# Mutating a minibinder against a Devosia antibiotic biosynthesis monooxygenase

Target, antibiotic biosynthesis monooxygenase from Devosia sp.: MSLEPVTIIARIAPKAGRTSQLREVLVAMVAPTNREAGCVVYNLHEHPGEDGPTYSFYEVWLSQAALDEHMKTAHVQGFIDRLEELVEGEIEIERIRLLNDN

Starting binder: SEEERILRQEIEDNEAVAEVTIEIYKEVVAKLEAAEESGDEEKVKNARRQKRLLEKKLEKLERRNRDLEEAIEELQ

Predicted starting complex, target first:
Amino acid sequence: MSLEPVTIIARIAPKAGRTSQLREVLVAMVAPTNREAGCVVYNLHEHPGEDGPTYSFYEVWLSQAALDEHMKTAHVQGFIDRLEELVEGEIEIERIRLLNDN
Amino acid sequence: SEEERILRQEIEDNEAVAEVTIEIYKEVVAKLEAAEESGDEEKVKNARRQKRLLEKKLEKLERRNRDLEEAIEELQ
Repeated sequence: MSLEPVTIIARIAPKAGRTSQLREVLVAMVAPTNREAGCVVYNLHEHPGEDGPTYSFYEVWLSQAALDEHMKTAHVQGFIDRLEELVEGEIEIERIRLLNDN
Repeated sequence: SEEERILRQEIEDNEAVAEVTIEIYKEVVAKLEAAEESGDEEKVKNARRQKRLLEKKLEKLERRNRDLEEAIEELQ
């Protein structure tokens, strides 16, 4: 079992005409996610762009098990149920590793 | 007031998170001690990372609640 903390970047682009609805759903996830005991960082960012804003989460989880529990929560499942309605293409998720951890 | 009620609710939510976080912190400290005894350097490194992350989370929760308490005092 891995004790290694998990850091990810998730990038999310709204479907045309759905930007404000997507933003509301993403903002609504922030508070309940921060209340998860395994969530260390959960920051939502808006990125300006030529075709309107896109969004990203920077996330730090205590472990893979903590991230797995996050995926089962009602707030995440509610977002997943609306992906086809709100999100253009797929969510881009990258697992990254901190190199300057002393 | 409604604003005071909202702030007090956030304090209660943060206290509940802190209680669970403290229990996890105790588990991580125990895992770190066991890893140190076994000499498993990778487990020691990862448990230390977890310990530091939980300490920062607890500090952030405490600071937020102090700020919320000050905000409530300003309403009165």

None of these binders was made or assayed, and all structures and binding effects are predictions.

## K57→L

With K57→L in place, the target was predicted to be engaged worse than by the template, the best design so far (here the starting binder). On binder helix 2, K57 had hydrogen-bonded to the backbone of target loop residues E36, A37 and C39. Leucine's side chain cannot donate such bonds, which probably explains why the variant had no reliable pose.

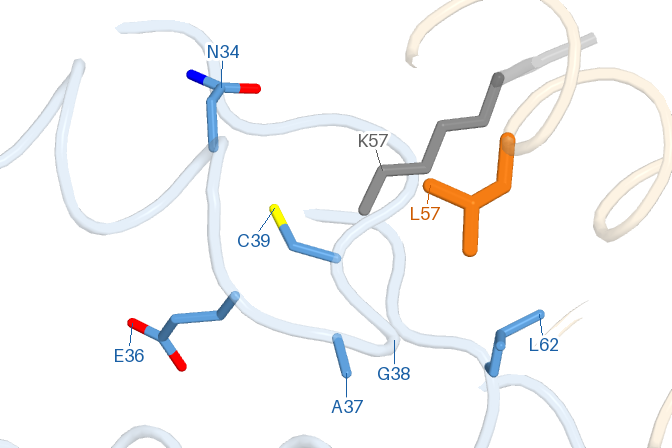
K57→L near target E36, A37 and C39, with the old side chain gray, the new one orange and target residues blue. These views use one predicted model apiece and draw its polar contacts as dashes; the discussion ignores those that don't recur across predictions.

## N46→H

Once N46→H was in the sequence, predicted affinity was essentially unchanged. Both side chains rested against target L3 and E4 from helix 2, so the template kept asparagine.

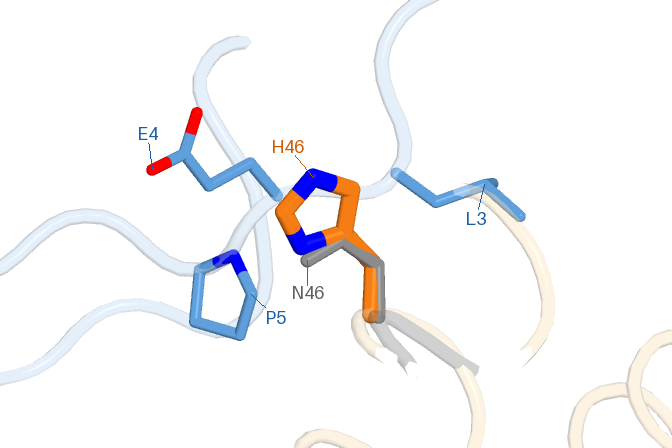
N46→H beside target L3, E4 and P5.

## K45→R

The computed verdict on K45→R was neutral for binding. Neither residue at this helix 2 position kept contact with the target. Binder R52 gained a contact with target N102, without evident benefit.

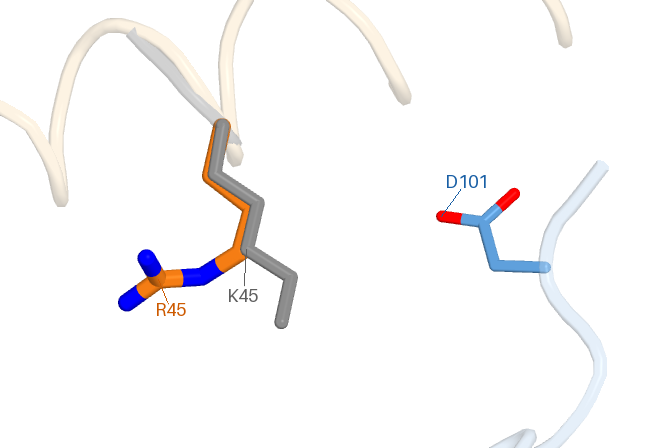
K45→R with target D101.

## L53→R

When the binder carried L53→R, its predicted affinity fell steeply. L53, on helix 2, had nestled against target P5, V40 and V60. The variant could not be placed with confidence, probably because that nonpolar patch offered nothing to compensate a buried charge.

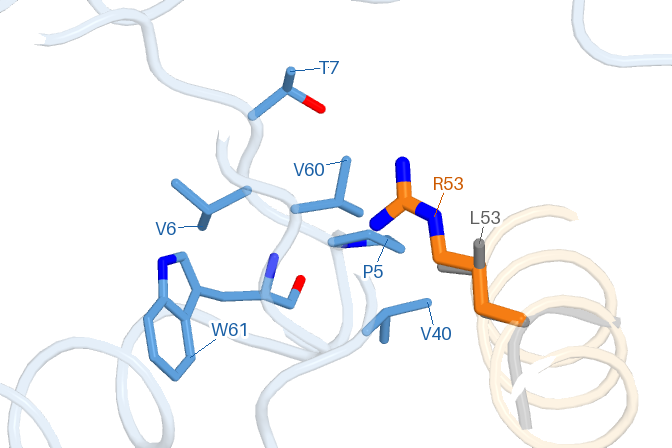
L53→R overlaid on the template's pose, near target P5, V40 and V60.

## A47→L

A47→L was a predicted gain for binding. Alanine had made no lasting target contact from helix 2, whereas the longer leucine reached target L3, plausibly burying more hydrophobic surface. This variant became the template.

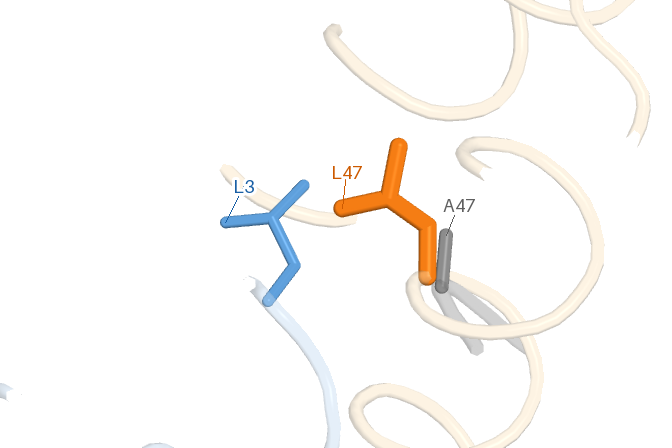
A47→L beside target L3.

## K43→A

With K43→A in place, modelled engagement of the target matched the template's. Lysine and alanine alike only grazed target L3 from helix 2, suggesting that the long side chain contributed little. The mutation was not retained.

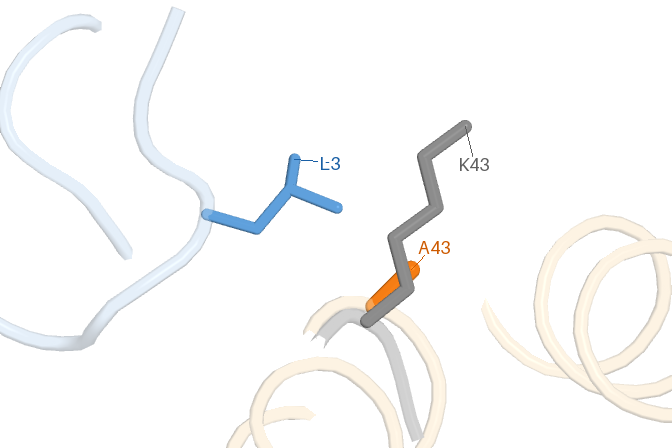
K43→A near target L3.

## D13→E + V20→K + K57→I

Once D13→E + V20→K + K57→I were introduced, predicted affinity was far lower. On helix 1, D13 and V20 had brushed target R35 and A37, respectively. No dependable pose emerged. Isoleucine could not supply K57's hydrogen bonds to the target backbone, a likely cause, although the other mutations may have contributed.

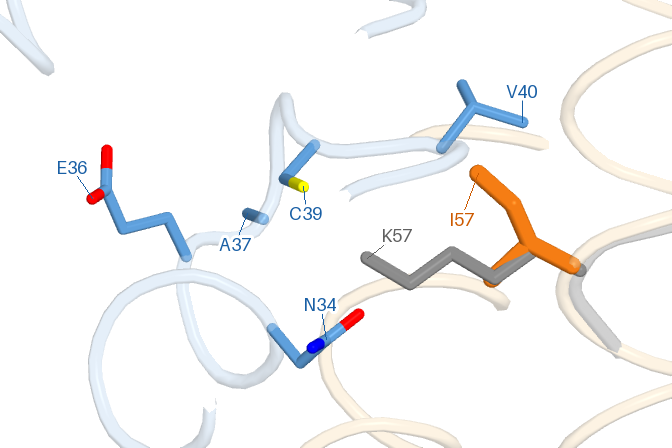
K57→I overlaid on the template's pose, near target E36, A37 and C39.

## R52→K + L54→E + K57→L

R52→K + L54→E + K57→L was computed to be strongly destabilizing for binding. On helix 2, R52 had formed a salt bridge with target D101, and L54 had lain against target L62. The variant lacked a credible pose. K57→L had been harmful alone, and placing a charged glutamate beside L62 may have deepened the loss.

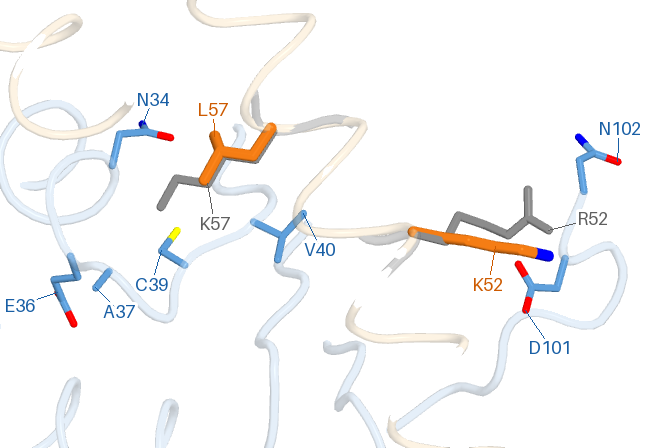
K57→L and R52→K overlaid on the template's pose, with target E36, A37, C39 and D101.

## K43→P + L47→M + R52→N

When the binder carried K43→P + L47→M + R52→N, its expected affinity fell. Methionine preserved the contact with target L3, but proline lost K43's light touch on that residue, and neutral asparagine gave up the salt bridge to target D101. Proline may also have strained helix 2. The individual effects could not be separated.

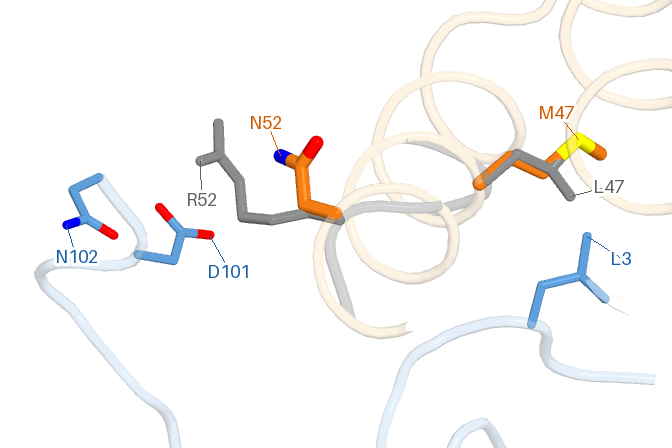
L47→M and R52→N with target L3, D101 and N102.

## V20→G + R49→L + E74→A

V20→G + R49→L + E74→A made little difference to predicted binding. Glycine lost a marginal contact with target A37. On helix 2, leucine kept R49's packing against target P5 but not its salt bridge to target E4, while position 74 stayed clear of the interface. That bridge appeared dispensable, unless the mutations offset one another. The template was kept.

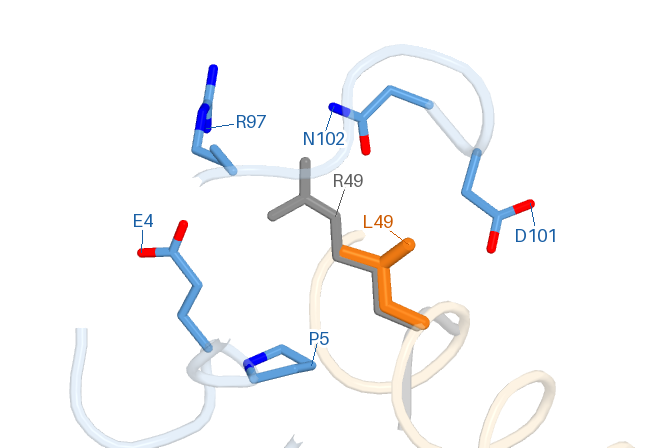
R49→L near target E4, P5 and D101.

## E15→L

With E15→L in place, the target was predicted to be engaged about as well as by the template. Neither side chain made a persistent target contact from helix 1, so the added hydrophobicity apparently had nothing to act on.

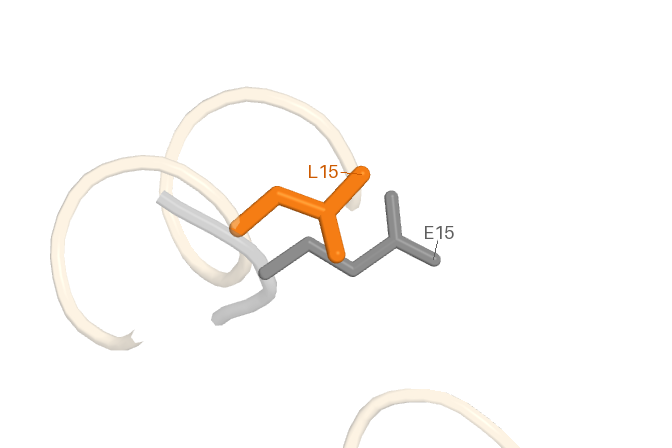
E15→L, with no target residue near enough to draw.

## V20→I + I24→V + K57→P

Once V20→I + I24→V + K57→P were in the sequence, computed affinity was much lower. The conservative helix 1 mutations altered residues that had touched target A37. Proline removed K57's hydrogen bonds to the target and could have kinked helix 2, making it the likeliest, though unproven, reason that no convincing pose was found.

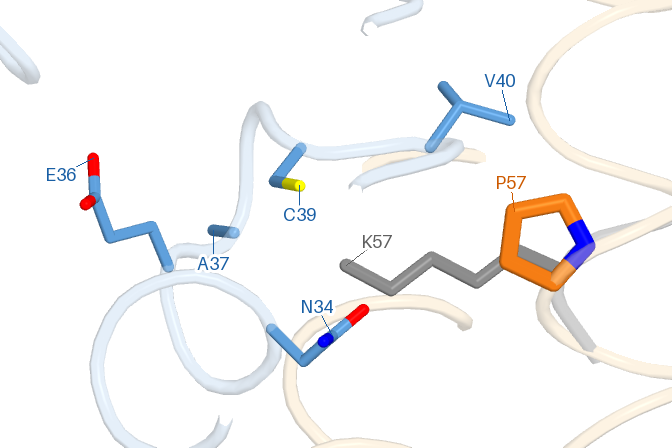
K57→P overlaid on the template's pose, near target E36, A37 and C39.

## V17→T + T21→A + Y25→K

V17→T + T21→A + Y25→K, all on helix 1, was predicted to be strongly stabilizing for binding. V17 had simply packed against target R35. Threonine, similar in shape but bearing a hydroxyl, kept that contact, hydrogen-bonded to the R35 backbone and reached target A37. A21 newly grazed A37, while position 25 remained out of contact.

Elsewhere, binder K57 added a hydrogen bond to the target N34 backbone and packed against A37, and binder R49 packed against target D101. The threonine hydroxyl and a closer fit allowed by the small alanine were plausible causes, but neither was tested alone. All three mutations entered the template.

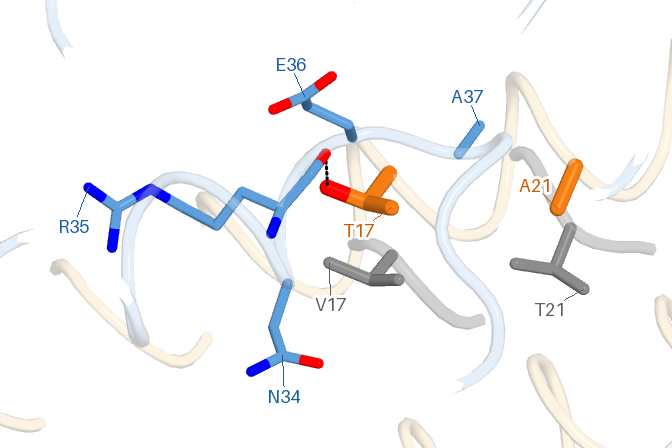
V17→T and T21→A beside target N34, R35, E36 and A37.

## L47→D

When the binder carried L47→D, its predicted affinity dropped sharply. Leucine had covered target L3, and with aspartate no trustworthy pose remained. A short, charged side chain was probably a poor partner for that hydrophobic residue, consistent with the earlier gain from leucine.

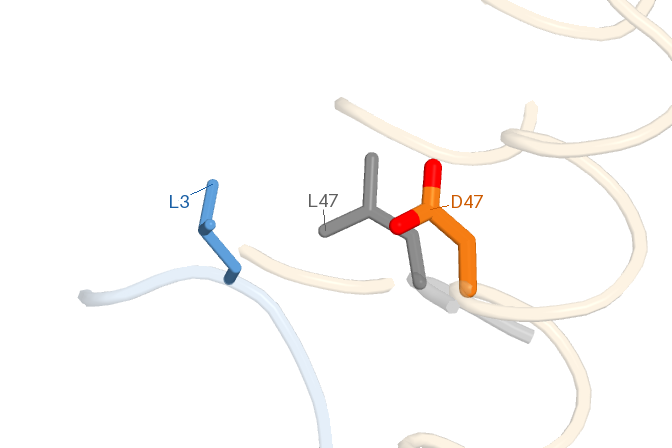
L47→D near target L3.

## A21→M

A21→M was a loss for modelled binding. Methionine made fuller contact with target A37 than alanine had, but binder T17 and K57 both stopped packing on A37, and K57 lost its hydrogen bond to the target E36 backbone. The bulkier residue seemed to gain its contact at its neighbors' expense.

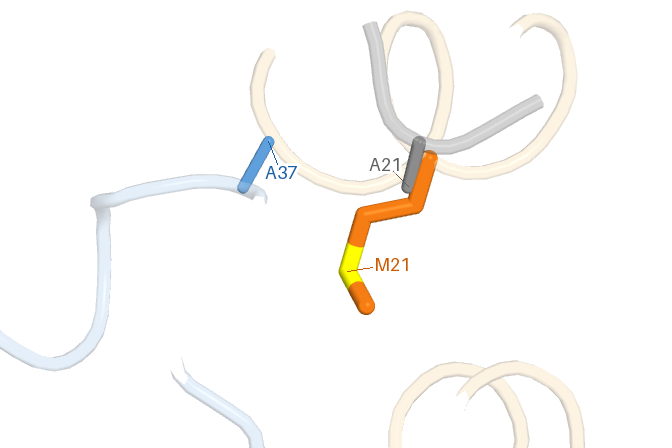
A21→M beside target A37.

## E15→L + V20→A + E62→A

With E15→L + V20→A + E62→A in place, predicted engagement stayed level with the template's. Binder positions 15 and 62 lay outside the interface. A20 touched target A37 more lightly than valine had, and binder T17 lost its contact with A37, while binder I24 gained one, perhaps in compensation. These mutations were not adopted.

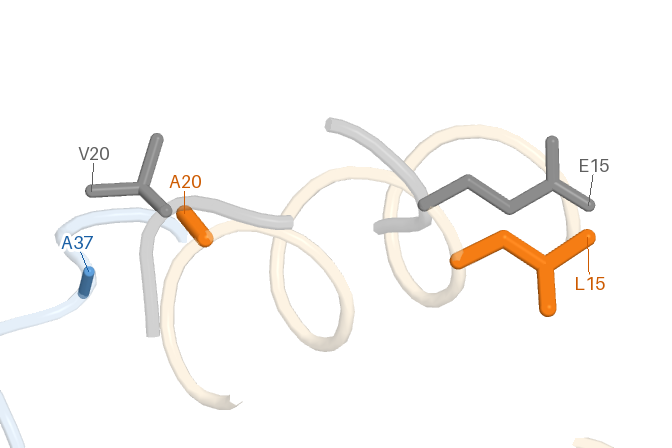
V20→A and E15→L, with target A37.

## The final design and the target's preferences

The best design carried A47→L + V17→T + T21→A + Y25→K. It had a confidently modelled interface and was predicted to bind far better than the starting binder.

Final binder: SEEERILRQEIEDNEATAEVAIEIKKEVVAKLEAAEESGDEEKVKNLRRQKRLLEKKLEKLERRNRDLEEAIEELQ

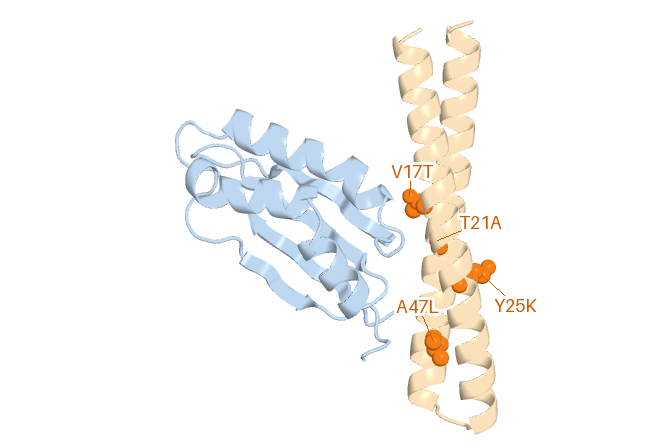
The final complex, with the target pale blue, the binder pale orange and side chains that differ from the start as orange spheres.

The predictions favored hydrophobic side chains on helix 2 opposite nonpolar target surfaces: L53 against P5, V40 and V60, L47 against L3, and, on less direct evidence, L54 against L62. They also favored hydrogen-bond donors facing the target backbone. Binder K57 bonded to N34, E36 and C39, and every variant lacking it fared worse. Binder T17, part of the largest gain, bonded to R35. Binder Q50, which bonded to L3 and L62, and K60, which bonded to V40, were never varied.

Beside target A37, the models preferred small alanine to methionine at binder position 21 and tolerated smaller residues at position 20. Mutations away from the interface showed no benefit of their own. The changes to avoid were aspartate at 47, arginine at 53, bulk at 21 and any nonpolar replacement for K57.